Target, a DUF4192 domain-containing protein from Actinomycetes: MTPTLRVREPQELLALIPFQLGFQPRESVVAVSLREPRHRVGLVMRVDLADLAQPDDGRQLARSMVSHVAADGGHDVVLVVYTDAPVPLARDGDSLAWRAVGHFLGAAETFLGSIDAWVVSETGYSVLGCSDPRCCPPGGRPLTDLLSTIVGAEMVLAGAVVMETRDALAWIPRAPDLDRRRANAAANRSRHQARDGDPAARDRWRQDGFATWRAALDGTLAAASLGRLEAALDDVLVRDAILLSLVPGVGDLPERLLAGSDDLGRAGGVGAQERRRTDAAVGRAMAAIVDPRVGVPPEDDLSSAAQRTLEGIVAHGRRDRQAPALTLLALLTWWRGSAARAGALLERAQACDPRYRLAELLSQALVSGMAPGWVRRPDS

Starting minibinder, 67 residues: MEELKKDFKEYKDEILKKGDGDFDKAFKEAFKVLDEIVEKNKDKYKDFHFALDGLAIILAVLNDPKN

Here is the predicted structure of the unmutated complex.
């Protein structure tokens, strides 16, 4: 639960941004939605500076950002360019910062109230284009202003952590070598079993994999179990059952999904009416994640256990086999409210396996700052 | 998955129009449309499993700033 923060000074808003993102932005543009009354901080969006500066794609990205600010109920925006490249005082078409800001200002022209633009670099911070040395001294205002704000102190006391880079958000420490060898052996055995079985053996293998998942959520994570889960996540139905198990109120829906599978075809031993009921229940579970009318956050204890288990799979597994676990972890992370970490995890998943299309699709879906349903609910 | 995304993308403008600026209405319509594409083309998409892959396709297409 994030406390409501009110900011009085520009330096307090600028200090908040890394805490909202979870990392220190670099070569980025951040848009902060300000809601009435009293300019409450709303949506915080980050995009790459170079992307927003692109001639055609950048204008399209700007329109998407403005649309999300408007959907957030924001009227005023603070735009912050993070760059160490020089930014001219006068508007300059060769400057990435000026192009990116120009694209945003053009997109926002009739839809938003005031837009304030700032530049933050390793040497200081300043108002974009400001030539008044009393407001913005040469080199900008001192960055130490940002370190000493009451907002920053309140976030640290609440336990907030700011990582040095975006890549650090996705970092998961490796397990000890012995544990990794045990996990790898178990993963190899599980994959072999999956290849050699008839349809009934494949169904039992799926059920065993999912049972291993439920057991991991309830207890201590054994290296062999994490290896079996790495292998089980190769199977799309097991992957989907794992996600469904995190949605409140689904009961045995994951097990029903797996019981309806048939390697010989979709018309297997489950009646058409039972299949339709299962599909409808799956649809409702997905709506609980994305639809603000029915959206719920993931349950705290269960989702924390799921996060630890998925991170354990990654920590113990082969580096080139972790795209499914990283992708599920990213979706869970996004659903918990940490979009920046989710994006970093999806990039890592794509680096592990460029052919894992789910990670690419989810990265595209989340690039413009989409929030889960429970975050978008109109509750007070 | 690539070809299903392409087939689904052809309906993006109609889905957004029916949603009338409400993402949740558009998402519900998108789920229906994707399901219909898969049902009408069972041989082509027989290996498609709708839950997570379907969600990802819908979100990617509806949130893509490129039209």
């Amino acid at each position: 639960m994030t406390p409501t923060l009110r900011v009085r000074e520009p330096q307090e808003l600028l200090a908040l941004i890394p805490f909202q993102l979870g990392f220190q932005p670099r070569e980025s543009v951040v848009a902060v939605s300000l809601r009435e009354p009293r300019h409450r901080v709303g949506l915080v969006m980050r995009v790459d500076l170079a992307d927003l500066a692109q001639p055609d794609d950048g204008r399209q990205l700007a329109r998407s950002m403005v649309s999300h600010v408007a959907a957030d109920g924001g009227h005023d925006v603070v735009l912050v360019v993070y760059t160490d490249a020089p930014v001219p005082l006068a508007r300059d078409g060769d400057s990435l910062a000026w192009r990116a800001v120009g694209h945003f200002l053009g997109a926002a022209e009739t839809f938003l109230g005031s837009i304030d633009a700032w530049v933050v670099s390793e040497t200081g911070y300043s108002v974009l284009g400001c030539s008044d040395p009393r407001c913005c001294p040469p080199g900008g205002r001192p960055l130490t202003d940002l370190l000493s704000t009451i907002v920053g102190a309140e976030m640290v006391l609440a336990g907030a952590v700011v990582m040095e880079t975006r890549d650090a958000l996705a970092w998961i420490p490796r397990a000890p070598d012995l544990d990794r060898r045990r996990a790898n052996a178990a993963a190899n055995r599980s994959r072999h079993q999956a290849r050699d079985g008839d349809p009934a053996a494949r169904d039992r293998w799926r059920q065993d994999g999912f049972a291993t998942w439920r057991a991991a959520l309830d207890g201590t994570l054994a290296a062999a179990s994490l290896g079996r889960l790495e292998a089980a996540l190769d199977d799309v139905l097991v992957r989907d059952a794992i996600l469904l198990s995190l949605v409140p109120g689904v009961g045995d829906l994951p097990e029903r999904l797996l019981a309806g599978s048939d390697d010989l075809g979709r018309a297997g031993g489950v009646g058409a009416q039972e299949r339709r009921r299962t599909d409808a229940a799956v649809g409702r579970a997905m709506a609980a994640i994305v639809d603000p009318r029915v959206g719920v956050p993931p349950e705290d204890d269960l989702s924390s256990a799921a996060q630890r288990t998925l991170e354990g799979i990654v920590a113990h597994g082969r580096r080139d086999r972790q795209a499914p676990a990283l992708t599920l972890l990213a979706l869970l992370t996004w659903w918990r409210g940490s979009a920046a970490r989710a994006g970093a995890l999806l990039e890592r998943a794509q680096a592990c396996d460029p052919r894992y299309r789910l990670a690419e699709l989810l990265s595209q879906a989340l690039v413009s700052g989409m929030a889960p349903g429970w975050v978008r609910r109109p509750d007070s | 998955m690539e070809e299903l995304k392409k087939d689904f993308k052809e309906y993006k403008d109609e889905i957004l129009k029916k949603g009338d600026g409400d993402f949740d209405k558009a998402f519900k319509e998108a789920f229906k449309v994707l399901d219909e594409i898969v049902e009408k083309n069972k041989d082509k998409y027989k290996d498609f499993h709708f839950a997570l892959d379907g969600l990802a396709i819908i979100l990617a297409v509806l949130n893509d700033p490129k039209n």

The site is mostly helical. The target offers nonpolar side chains such as L243, V290, L358, L361 and M370, interspersed with charged ones, including R239, D240, D291 and R293. All structures and outcomes described here are model predictions, and none has been tested by experiment.

## F48A

What happens when F48A shortens a phenylalanine in the binder loop before helix 3?

Prediction: The variant ranks lower than the start, which remains the working design. F48 has no steady target contact, yet with alanine the binder cannot be placed reliably. The ring may support the loop's shape, but the contacts do not explain the loss.

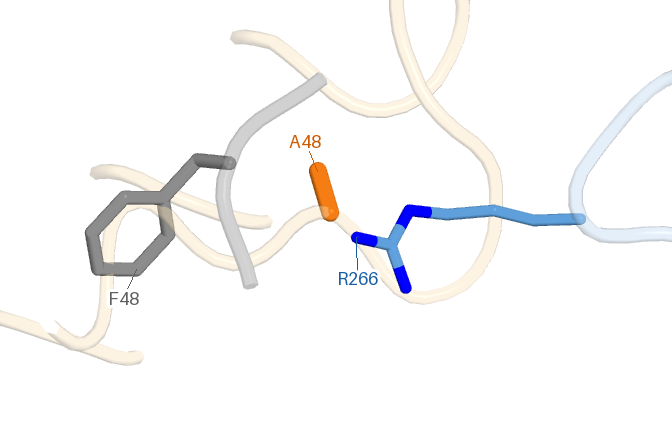
F48A overlaid on the earlier design's pose near target R266, with the old side chain gray, the new one orange and the target blue. These views use one predicted model apiece and draw its polar contacts as dashes; the text follows the consensus of the predictions, so the two can differ.

## V61F

How does V61F, which adds a ring to binder helix 3, fare?

Prediction: Computed binding goes down. V61 makes no lasting contact with the target, and the phenylalanine variant has no dependable pose. The extra bulk may disturb the binder's own packing.

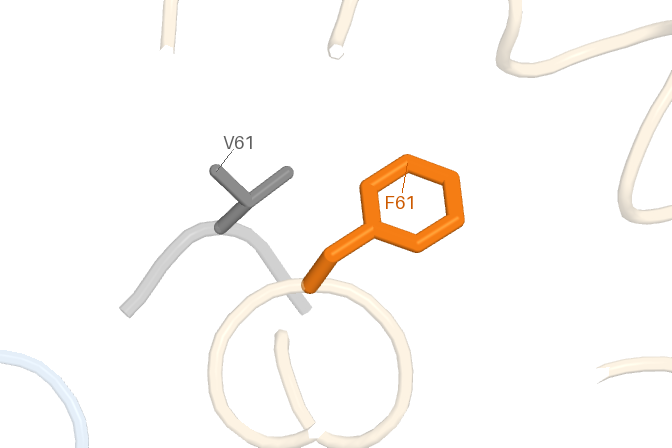
V61F, with no target residue near enough to be drawn.

## F48D

What does a negative charge in the binder loop, F48D, do?

Prediction: Predicted binding is weaker, and the binder's placement is again uncertain. Neither alanine nor aspartate substitutes for the ring, which suggests a structural role for a large nonpolar residue here.

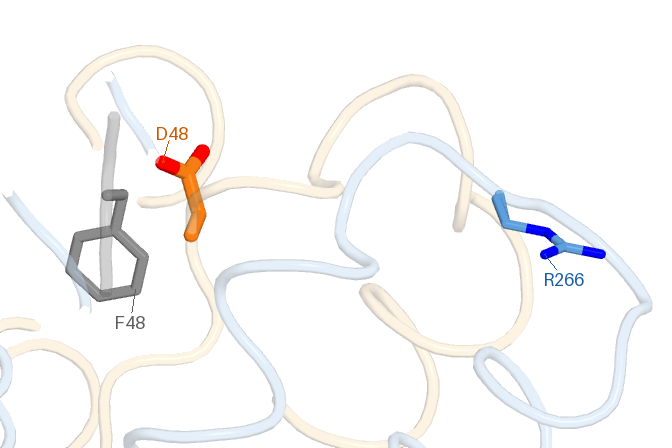
F48D beside target R266.

## D24S

What follows from D24S in binder helix 2?

Prediction: The variant ranks far higher and becomes the working design. D24 forms a salt bridge with target R376 and touches P292, but it also lies against the like-charged target D291. Serine instead hydrogen-bonds to D291 and rests against target R293, while binder F23 gains contact with R376. Trading repulsion for a hydrogen bond probably outweighs the lost salt bridge.

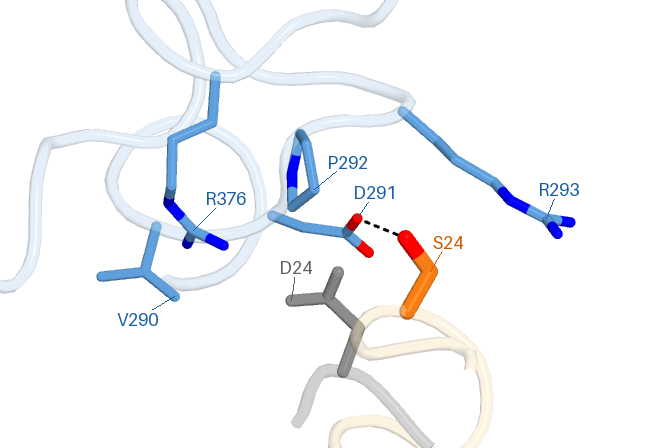
D24S among target V290, D291, P292, R293 and R376.

## D53N

How does the complex respond to D53N in binder helix 3?

Prediction: The replacement is predicted to destabilize it greatly. D53 forms a salt bridge with target R239, and with asparagine no reliable pose emerges. The two side chains are similar in size, so the charge is probably what matters.

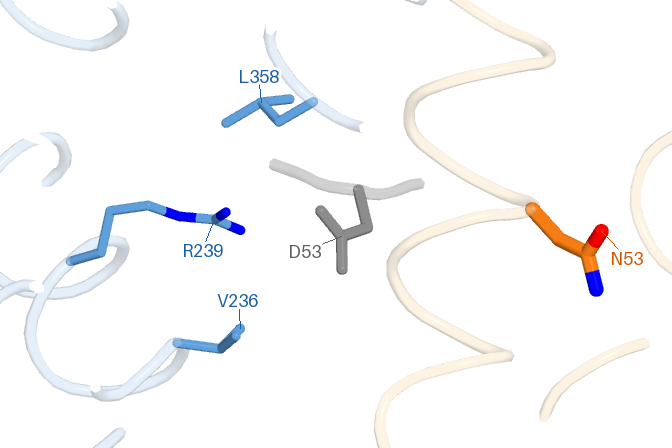
D53N overlaid on the earlier design's pose, with target V236, R239 and L358.

## A56Y

What is the effect of A56Y, also in helix 3?

Prediction: Computed binding drops sharply. Binder A56 fits against target L361 and L362, whereas the tyrosine variant cannot be positioned with confidence. A space that suits a methyl group likely has no room for a ring.

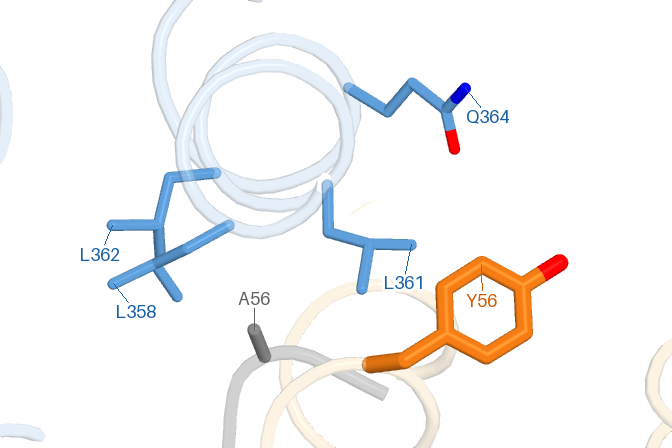
A56Y overlaid on the earlier design's pose, with target L358, L361, L362 and Q364.

## D22L

Where does D22L, in the binder loop before helix 2, rank?

Prediction: It ranks far lower. In the working design, D22 forms a salt bridge with target R293. Leucine cannot pair with that charge, which may be why the variant has no well-defined pose.

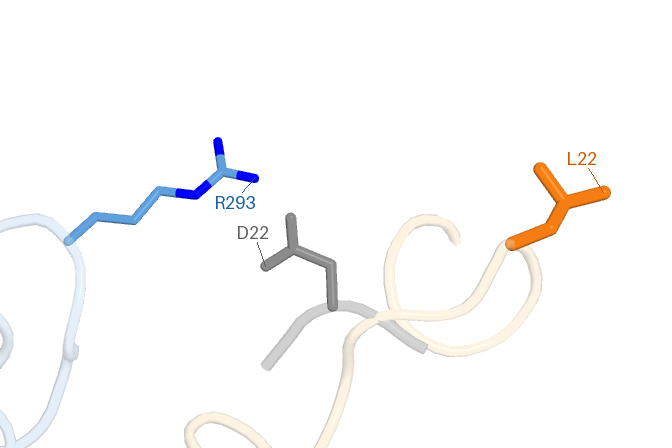
D22L overlaid on the earlier design's pose, with target R293.

## M1I

Does M1I, at the binder's N-terminus, make a difference?

Prediction: The ranking is about the same, so methionine stays. M1 has no steady target contact in this working design. Isoleucine touches target R357, but binder F23 loses its contact with target R376, and these changes may offset each other.

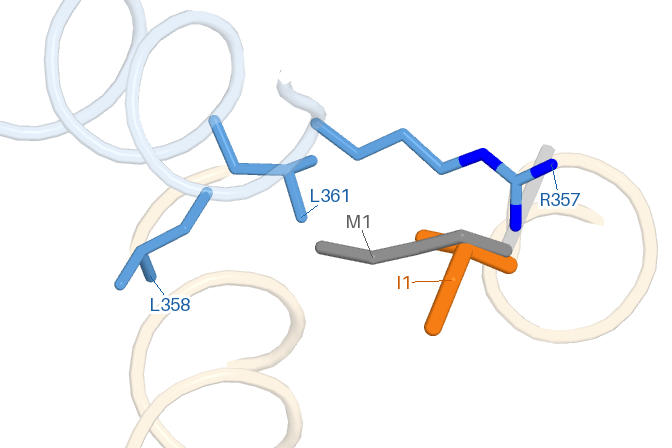
M1I near target R357, L358 and L361.

## K5Y

What comes of K5Y in binder helix 1?

Prediction: Predicted binding is stronger, and K5Y joins D24S in the working design. Lysine lies against target L361 and hydrogen-bonds to Q364; tyrosine keeps only the L361 contact. Its ring may cover that leucine better than a flexible, charged chain does.

Other contacts move too, so the cause is uncertain. Binder A60 meets target L361 and binder P65 meets target Q60, while binder L52 leaves target D240 and binder N63 loses its hydrogen bond to the backbone of target A365.

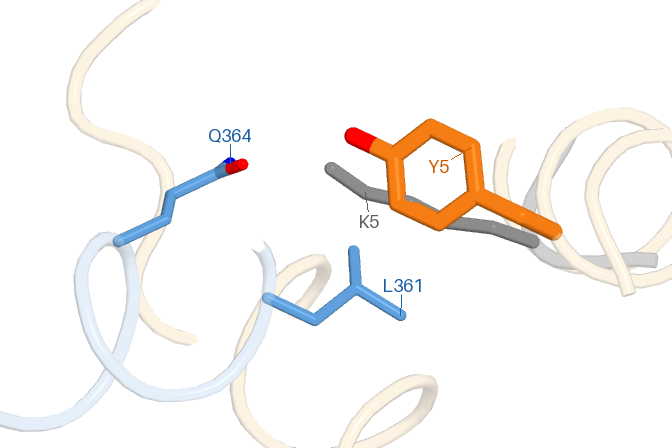
K5Y with target L361 and Q364.

## F23E

How does F23E in binder helix 2 compare?

Prediction: Computed binding is essentially unchanged, and phenylalanine is retained. F23 lies across target V290, D291, P292 and M370. Glutamate keeps P292 and adds a salt bridge with target R376, apparently compensating for the lost packing. Nearby, binder S24 gains a hydrogen bond to the backbone of target R293, and binder F27 exchanges target A287 for D291 and P292.

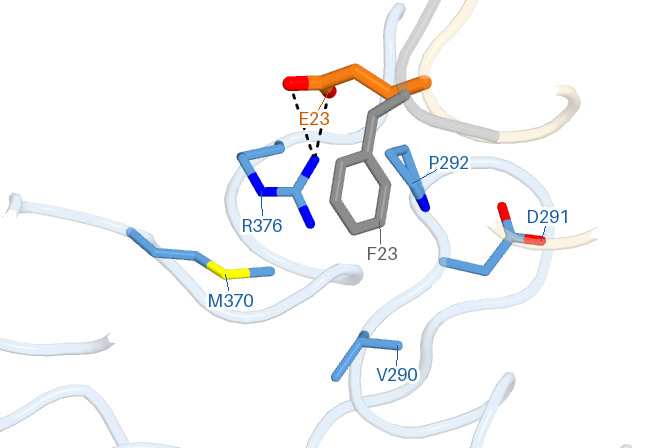
F23E among target V290, D291, P292, M370 and R376.

## M1Y

What if M1Y makes the binder's first residue aromatic?

Prediction: The variant is far inferior by the score. M1 now touches target R357 and L361, and tyrosine touches the same pair. Binder P65 loses target Q60, but that also happens with the neutral F23E, so the contacts leave this drop unexplained.

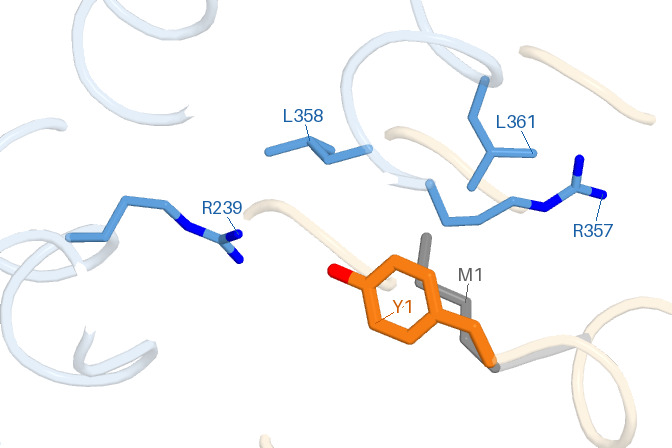
M1Y near target R239, R357, L358 and L361.

## L52Y

What does L52Y do in binder helix 3?

Prediction: Predicted binding is much weaker. Leucine nestles among target R239, L243, L331 and L358. With tyrosine the binder shifts, and position 52 has no steady partner. Binder A56 also loses target L362, and binder P65 loses target Q60. The pocket seems to suit a branched aliphatic chain rather than a longer ring with a polar tip.

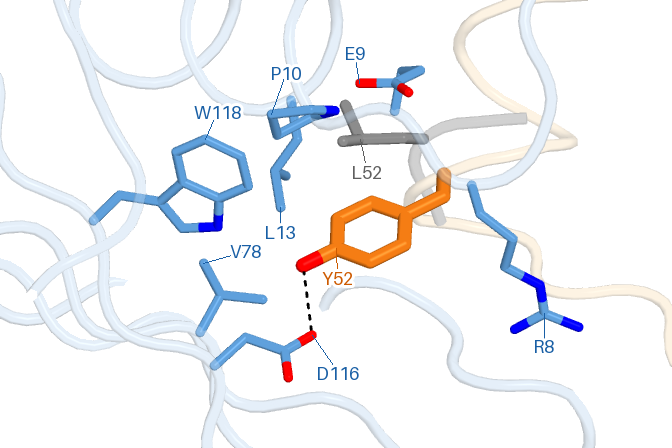
L52Y with the earlier binder overlaid on the variant's pose, showing target R8, E9, P10, L13, V78, D116 and W118.

## D53N alongside Y5

How does D53N fare now that the binder carries Y5?

Prediction: It again ranks far lower. This time asparagine hydrogen-bonds to target R239 in place of aspartate's salt bridge. A neutral partner thus appears insufficient for this arginine, even when the contact survives.

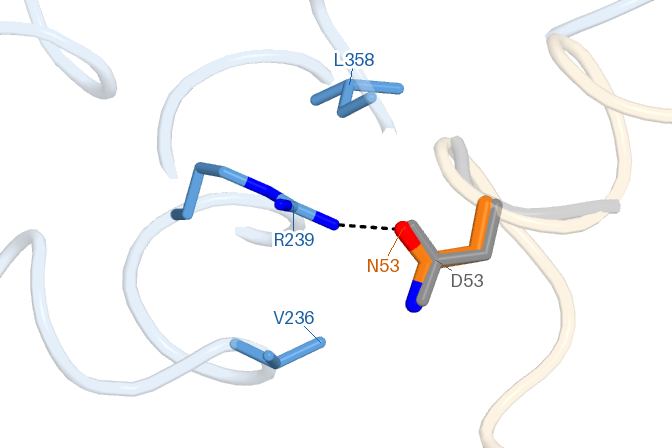
D53N with target V236, R239 and L358.

## S24F

What results from S24F in binder helix 2?

Prediction: Computed binding falls steeply. Serine's hydrogen bond to target D291 and its contact with R293 disappear. The ring spreads over target V290, D291, P292, M370 and R376, while binder F23 loses the first three of these. The new phenylalanine seems to displace its neighbor while giving up a useful polar interaction.

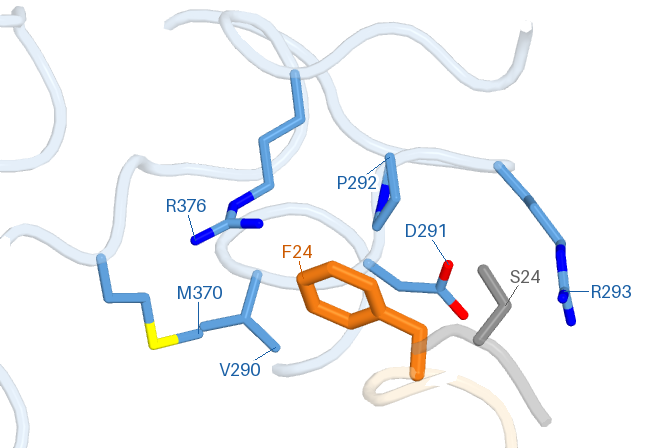
S24F among target V290, D291, P292, R293, M370 and R376.

## A51G

What happens when A51G removes a methyl group just before binder helix 3?

Prediction: The replacement is predicted to stabilize the complex and enters the working design. Alanine rests against target D240, whereas glycine only grazes D240, V282 and M286. However, binder H49 and the backbone of binder L52 now both hydrogen-bond to D240, and L52 packs against it as well. The extra room or backbone freedom probably lets the loop settle around this carboxylate.

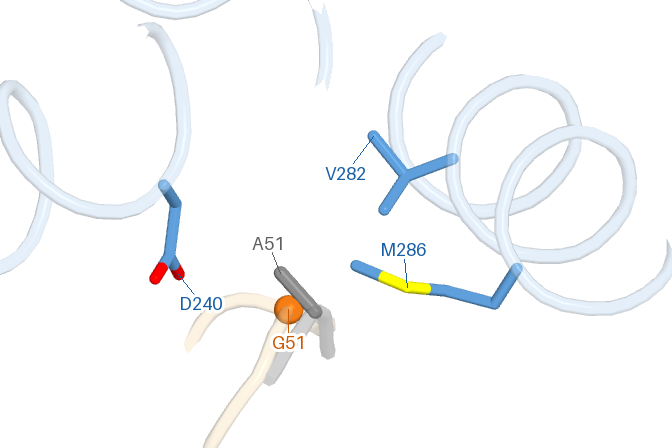
A51G with target D240, V282 and M286.

## N63K

Where does N63K, near the end of binder helix 3, rank?

Prediction: It ranks about level, and asparagine stays. In this working design, N63 again hydrogen-bonds to the backbone of target A365. Lysine merely brushes target M370, and binder F50 loses contact with target M286. The hydrogen bond appears to contribute little.

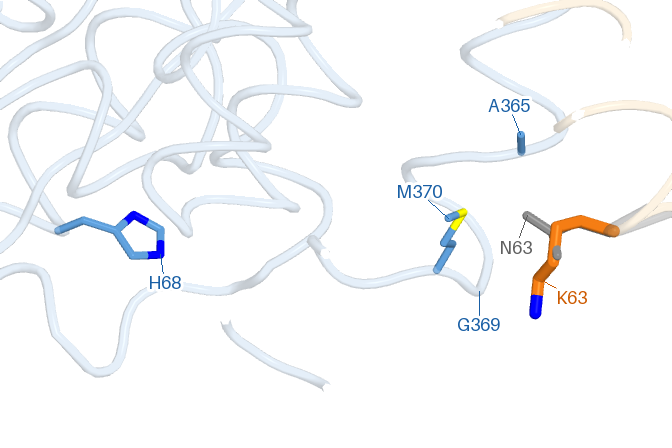
N63K near target H68, A365, G369 and M370.

## The resulting design

The best design overall carries K5Y, D24S and A51G, and ranks far higher than the start, with a confidently predicted interface.

Its sequence: MEELYKDFKEYKDEILKKGDGDFSKAFKEAFKVLDEIVEKNKDKYKDFHFGLDGLAIILAVLNDPKN

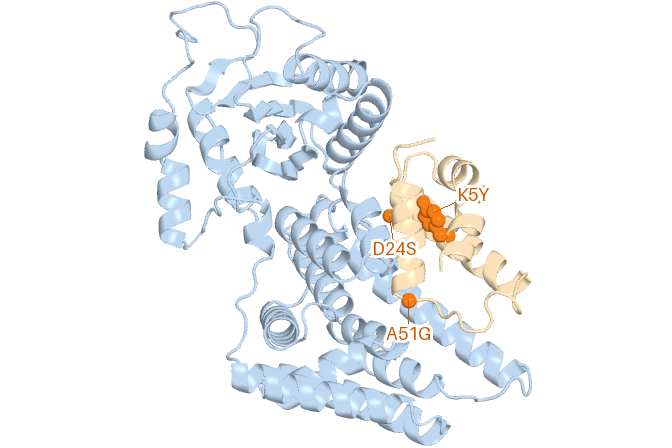
The whole final complex, with the target pale blue, the binder pale orange and the side chains that differ from the start as orange spheres.

## What does this target want from a binder?

The predictions favor a closely fitted helix 3, with leucine at binder position 52 in the target's leucine-lined pocket, a negative charge at 53 facing target R239, and a small side chain at 56 against target L361 and L362. Binder F27, F31, F50, L55 and L59 extend the modelled nonpolar interface, though no variant probes them.

Around the start of helix 2, they favor aspartate at 22 for target R293 and a small, neutral hydrogen-bond donor at 24 for target D291. Glycine at 51 suits the approach to target D240, and tyrosine at 5 suits target L361. Binder position 23 accepts phenylalanine or glutamate, 63 asparagine or lysine, and 1 methionine or isoleucine.

The predictions argue against aromatic rings at binder positions 1, 24, 52, 56 and 61, an acid at 24, and loss of the charge at 22 or 53. They also favor keeping binder F48, even though it has no steady contact with the target.